Q: The target is a helix-turn-helix domain-containing protein from Alphaproteobacteria: MQSANDNIIEGDLLVGAKAIARFLGITQRQAYRLTTDRIIPSMKLGGTVAARRSSLVRWMSEAEAQAARAA

The starting binder is a nanobody, numbered sequentially along its chain: EVQLLESGGGLVQPGGSLRLSCAASGFRISDIYISWVRQAPGKGPEWVSGIAGPGGNTYYADSVKGRFTISRDNSKNTLYLQMNSLRAEDTAVYYCARLNDEDPYSGSLYRGQGTLVTVSS

Predicted structure:
């Protein structure tokens, strides 16, 4: 788990599947599926998906630990 | 297509400094989140630091905050980790990593072969 100090990151929000996809380095379809399947921490803003960069960083850090153990 | 090549590791005394490099190909480091992860002998991987593509925000694990600085040179498509005030517990193989776009649902990462950092008297 990352430091609580990471919660003060301003301008942290990624709005739309395209923005999330660019941040993660995946396709829009993959990013949208990750949000709809609740695999990544995300939210809805009206009719579009959104995620905080800091939350995605935390998720990726935790996923790396899981993937290494599962190997 | 995606390739990551870490370098700059070596043997250093406690209190010393090293600068690691990660040469990326097959993608633009300015476009996505890319990070440093380390793995000490006999331990699982530990996230160290990351830099966001959009906006360039930087992130650090508490264990390295204030001692390590992540940066990048977008024109060379290269990620750096400046490591200062090194301690024995920083001994590890260091990898740069990005999300694996062929299996993002498991959270697996692309990473290179790593570069060994040994901090010892």
């Amino acid at each position: 788990m990352q430091s609580a100090n990471d919660n003060i990151i301003e301008g942290d929000l990624l709005v739309g599947a395209k923005a999330i996809a660019r941040f993660l380095g995946i396709t829009q379809r993959q990013a949208y599926r990750l949000t709809t399947d609740r695999i990544i921490p995300s939210m809805k803003l009206g009719g579009t998906v959104a995620a905080r960069r800091s939350s995605l960083v935390r998720w990726m850090s935790e996923a790396e630990a899981q993937a290494a153990r599962a190997a | 297509e995606v390739q990551l090549l870490e370098s700059g590791g070596g043997l250093v005394q406690p209190g010393g400094s090293l600068r690691l490099s990660c040469a990326a190909s097959g993608f633009r480091i300015s476009d996505i989140y890319i990070s440093w992860v380390r793995q000490a002998p006999g331990k699982g991987p530990e996230w160290v630091s990351g830099i966001a593509g959009p906006g360039g925000n930087t992130y650090y694990a508490d264990s390295v905050k204030g001692r390590f600085t992540i940066s990048r040179d977008n024109s060379k498509n290269t990620l750096y980790l400046q490591m200062n005030s090194l301690r024995a517990e920083d001994t590890a193989v260091y990898y740069c990593a990005r999300l694996n776009d062929e299996d993002p649902y498991s959270g697996s990462l692309y990473r290179g072969q790593g570069t060994l950092v040994t901090v010892s008297s």

A: All structures and binding changes here are computed predictions, not measurements.

Q: What does A52G, in the binder's CDR2, do to complex formation?

A: Complex formation is predicted to be strongly favored. Ala52 rests against target Phe23, whereas Gly52 only grazes it, and binder Leu99 gains contact with target Met60. Removing the methyl group may let the surfaces settle together better. This candidate becomes the working design.

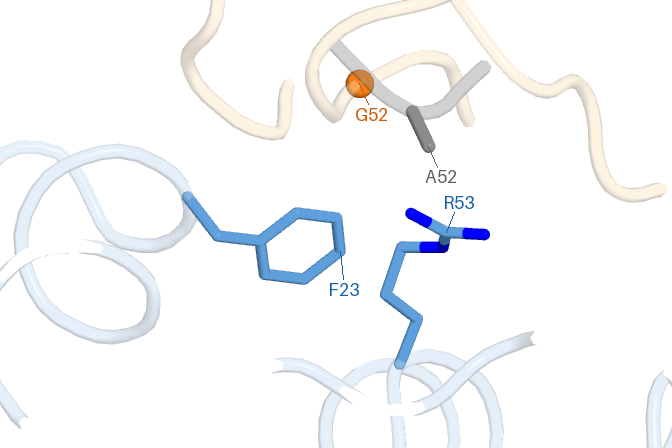
A52G beside target Phe23 and Arg53, with the old side chain gray, the new orange and target residues blue. Dashes in these pictures mark polar contacts in a single prediction; a bond that most other predictions lack is treated as absent in the text.

Q: True or false: relative to the working design, G52S would favor binding.

A: False; it is predicted to disfavor binding heavily. With serine replacing the glycine beside target Phe23, no reliable bound arrangement emerges. Since alanine also trails glycine, there may be little room for any side chain here. Gly52 stays.

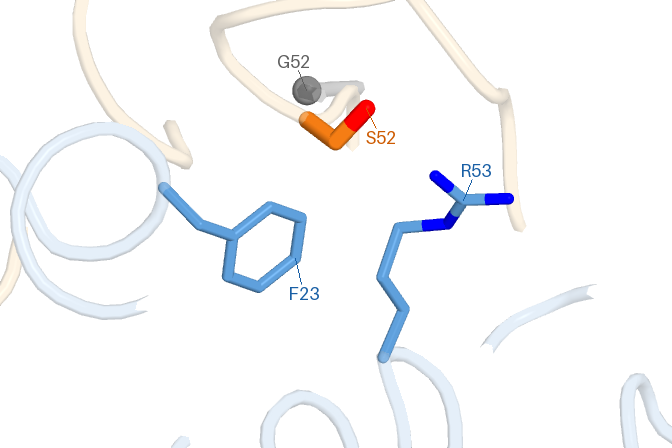
G52S laid onto the earlier design's pose, near target Phe23 and Arg53.

Q: Should G107W, in CDR3, be avoided?

A: Yes, predicted binding drops steeply. Gly107 just brushes target Trp59 and Ala63, and the tryptophan candidate cannot be placed with confidence. Its large ring may crowd that helix, or the loop may need glycine's flexibility.

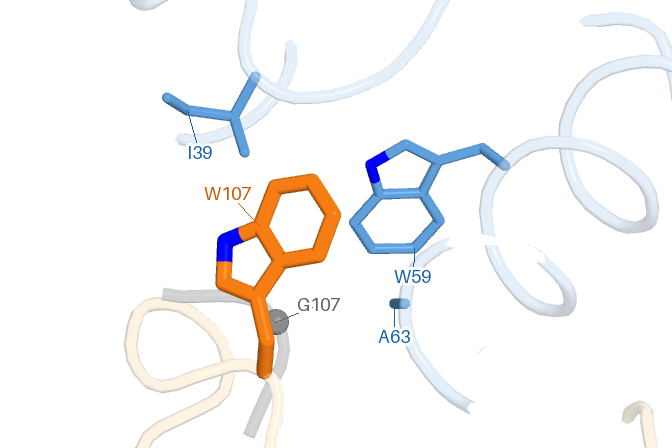
G107W with target Ile39, Trp59 and Ala63.

Q: What is the net effect of the neighboring swap, S108R?

A: A net loss in predicted binding. Ser108 has no steady partner on the target. Arg108 reaches target Ala67, but binder Asp101 loses contact with target Ile26, so the longer side chain may unsettle CDR3. Serine is kept.

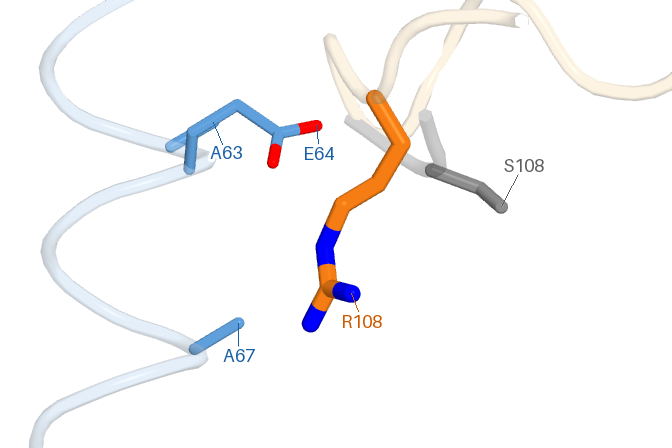
S108R with target Ala63, Glu64 and Ala67.

Q: Does L99H, also in CDR3, raise, lower or preserve binding?

A: It lowers modelled binding greatly. Leu99 nestles among target Leu24, Trp59 and Met60, while histidine leaves the binder's placement uncertain. A polar ring probably suits this hydrophobic patch poorly.

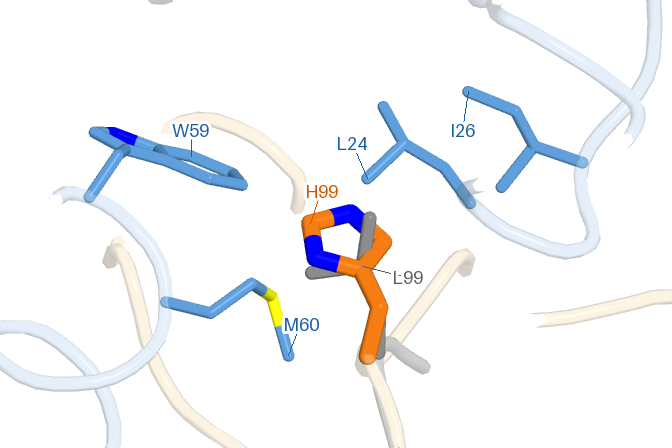
L99H laid onto the earlier design's pose, among target Leu24, Ile26, Trp59 and Met60.

Q: How does L109F, late in CDR3, affect complex formation?

A: It is predicted to leave it about the same. Leu109 lies against target Met60 and Glu64. Phenylalanine keeps both and adds target Ala63, but binder Leu99 loses its contact with Met60. These changes may cancel, and the working design keeps leucine.

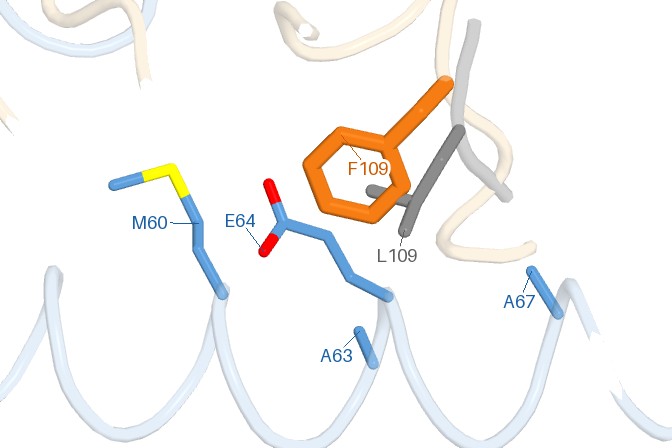
L109F with target Met60, Ala63, Glu64 and Ala67.

Q: True or false: D31Y, in CDR1, would favor binding.

A: False; binding is expected to be far weaker. Asp31 only skims target Arg22 and Phe23, yet tyrosine yields no trustworthy complex. Losing a negative charge near Arg22 could matter, as the two form a salt bridge in the starting design, but the light contacts here don't explain so large a drop.

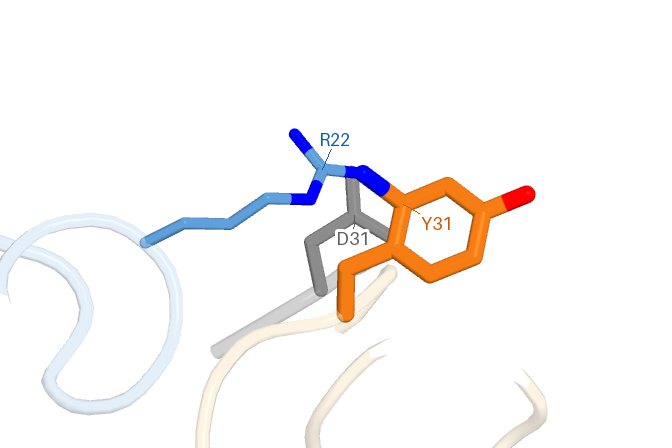
D31Y beside target Arg22.

Q: Is L109G a swap to avoid?

A: Yes, computed binding falls sharply. Glycine removes the side chain that meets target Met60 and Glu64, and no dependable binding mode remains. The position probably needs some nonpolar bulk, or a less flexible backbone.

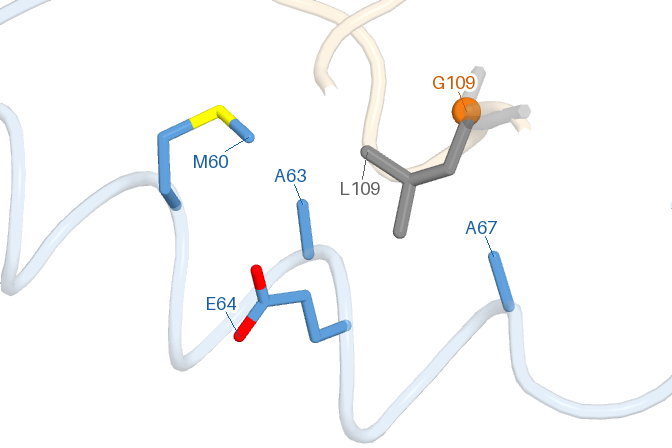
L109G laid onto the earlier design's pose, near target Met60, Ala63, Glu64 and Ala67.

Q: What is the net effect of Y105R, in CDR3?

A: A predicted net loss in binding. Tyr105 spreads across target Gln30, Arg33, Leu34 and Ile39. Arginine retains the last two and forms a salt bridge with target Asp37, while binder Pro104 loses Gln30. The charge pair apparently cannot replace the ring's broad coverage.

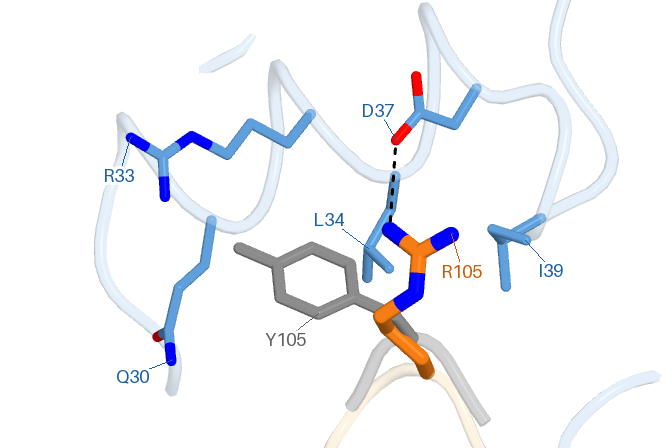
Y105R with target Gln30, Arg33, Leu34, Asp37 and Ile39.

Q: Do the CDR3 swaps D101S and P104I together raise, lower or preserve binding?

A: They are predicted to lower it. Ser101 keeps the backbone hydrogen bond to target Gln30, and Ile104 touches target Gln30 and Leu34, but both positions let go of target Ile26. Binder Tyr105 trades its Gln30 contact for a hydrogen bond to target Asp37, and binder Val37 parts from target Glu64. Uncovering Ile26 may contribute, though neither swap can be blamed alone.

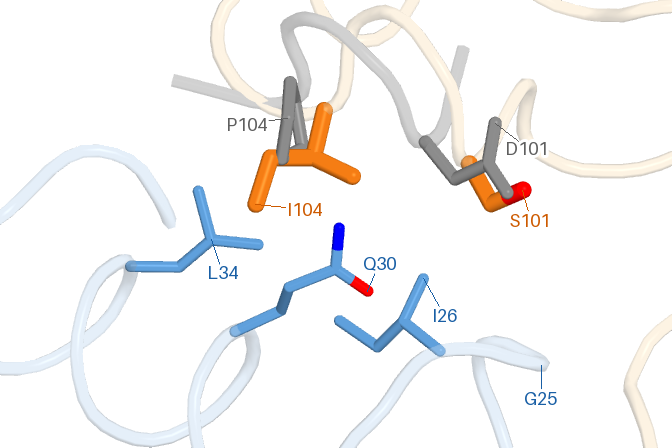
D101S and P104I with target Gly25, Ile26, Gln30 and Leu34.

Q: What does L109V do to complex formation?

A: Complex formation is predicted to be favored. Valine gives up leucine's contact with target Met60 but stays against target Glu64, which binder Ala97 now also meets. With phenylalanine neutral and glycine much worse, a compact branched side chain may offer enough support while letting its neighbors approach. This candidate becomes the working design.

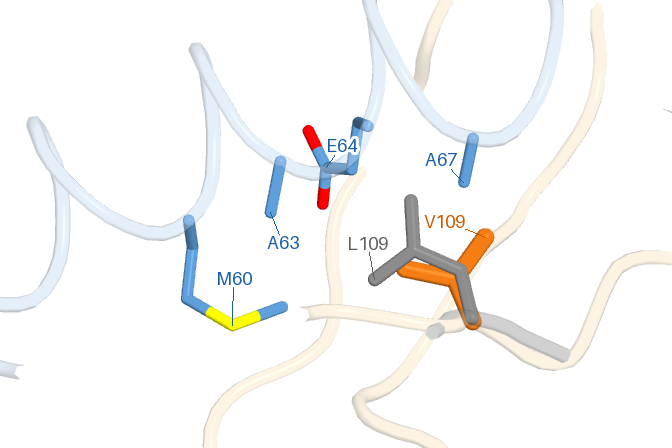
L109V with target Met60, Ala63, Glu64 and Ala67.

Q: True or false: I32L in CDR1, together with E102R in CDR3, would favor binding.

A: True, according to the prediction. Binder residue 32 sits against target Gly25 either way, and neither Glu102 nor Arg102 holds a lasting target contact. The contacts don't explain the gain, and neither swap can be credited separately. Both enter the working design.

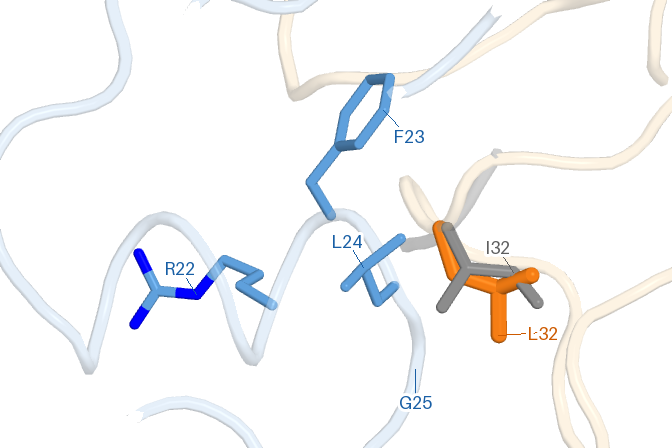
I32L with target Arg22, Phe23, Leu24 and Gly25.

Q: Should R28T, in CDR1, be avoided?

A: Not necessarily; it is predicted to be roughly neutral. Neither arginine nor threonine engages the target steadily, which fits a position outside the interface. The working design keeps Arg28.

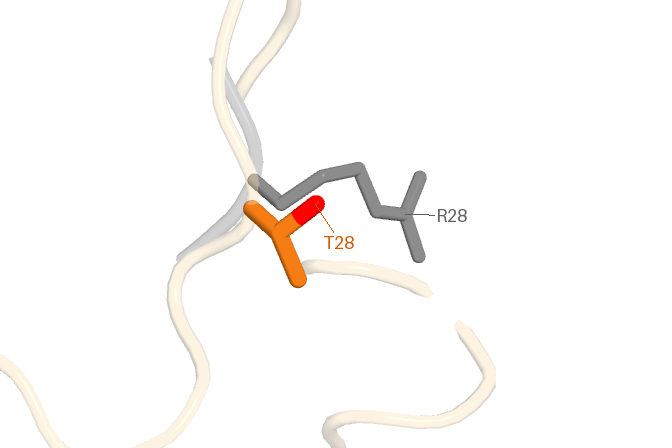
R28T, with no target residue close enough to be drawn.

Q: What is the net effect of Y59L, in CDR2?

A: A large net loss in computed binding. Tyr59 leans on target Val57 and hydrogen-bonds to target Arg53. Leucine keeps Val57 and adds target Ile9, while binder Asn57 comes against Arg53. The hydrogen bond is gone, however, suggesting that tyrosine's hydroxyl, its ring or both outweigh the new contacts.

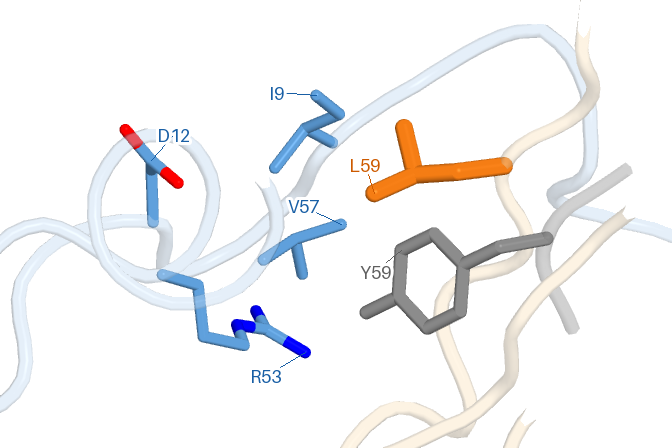
Y59L with target Ile9, Asp12, Arg53 and Val57.

Q: Does Y105E raise, lower or preserve binding?

A: It lowers expected binding. Glutamate holds on to target Leu34 and Ile39 but loses tyrosine's contacts with target Gln30 and Arg33. Arginine gives up the same ones, so the missing ring is a likelier cause than the sign of the charge.

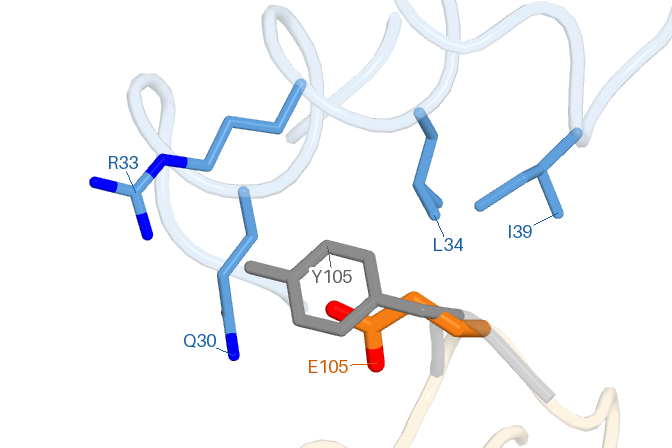
Y105E with target Gln30, Arg33, Leu34 and Ile39.

Q: How does L99F affect complex formation?

A: Complex formation is predicted to be strongly disfavored. Phenylalanine keeps leucine's contacts with target Leu24, Trp59 and Met60 and adds Ile26, but its surroundings shift. Binder Pro104 moves from target Ile26 and Gln30 to Leu34, binder Leu32 leaves target Gly25, and binder Tyr105 now touches and hydrogen-bonds to target Asp37. Histidine also fares badly, so this patch seems to prefer leucine's shape to a ring.

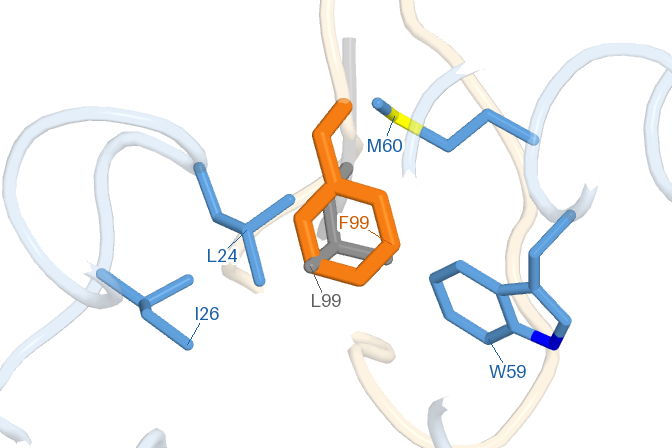
L99F with target Leu24, Ile26, Trp59 and Met60.

Q: Which candidate is best overall?

A: The one carrying A52G, L109V, I32L and E102R. It is predicted to bind far better than the start, with a confidently modelled interface.

Its sequence is: EVQLLESGGGLVQPGGSLRLSCAASGFRISDLYISWVRQAPGKGPEWVSGIGGPGGNTYYADSVKGRFTISRDNSKNTLYLQMNSLRAEDTAVYYCARLNDRDPYSGSVYRGQGTLVTVSS

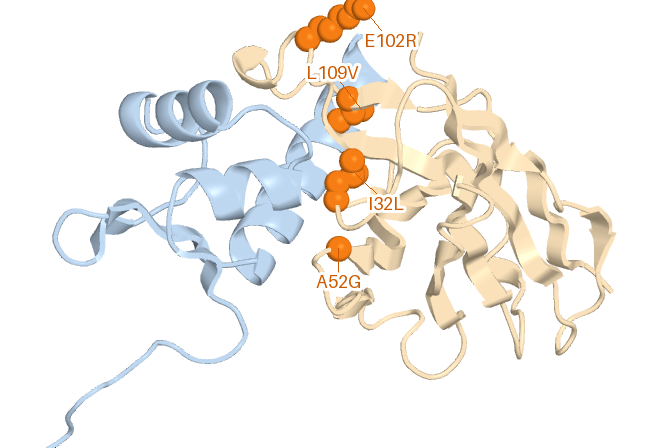
The whole final complex, with the target pale blue, the binder pale orange and side chains that differ from the start as orange spheres.

Q: What does this target want from a binder?

A: The predictions favor closely fitted nonpolar and aromatic side chains. On the binder, that means leucine at 99 for target Leu24, Trp59 and Met60, tyrosine at 105 across target Gln30, Arg33, Leu34 and Ile39, and tyrosine at 59 for target Arg53 and Val57. They also favor glycine at binder positions 52 and 107, valine at 109, aspartate at 31, and Leu32 paired with Arg102.

Other modelled contacts are untested by swaps. Binder Tyr33 covers target Phe23, Val57 and Met60, binder Ser35 hydrogen-bonds to target Glu64, and binder Arg98 to the backbone of target Gly25. The binder's framework residues Val37, Pro45 and Trp47 line the target helix from Val57 to Ala68.

The predictions argue against alanine or serine at binder position 52, tryptophan at 107, rings at 99, charges at 105, leucine at 59, tyrosine at 31, arginine at 108, glycine at 109, and Ser101 combined with Ile104. They favor side chains that fit the existing interface over those that add a contact while disturbing others.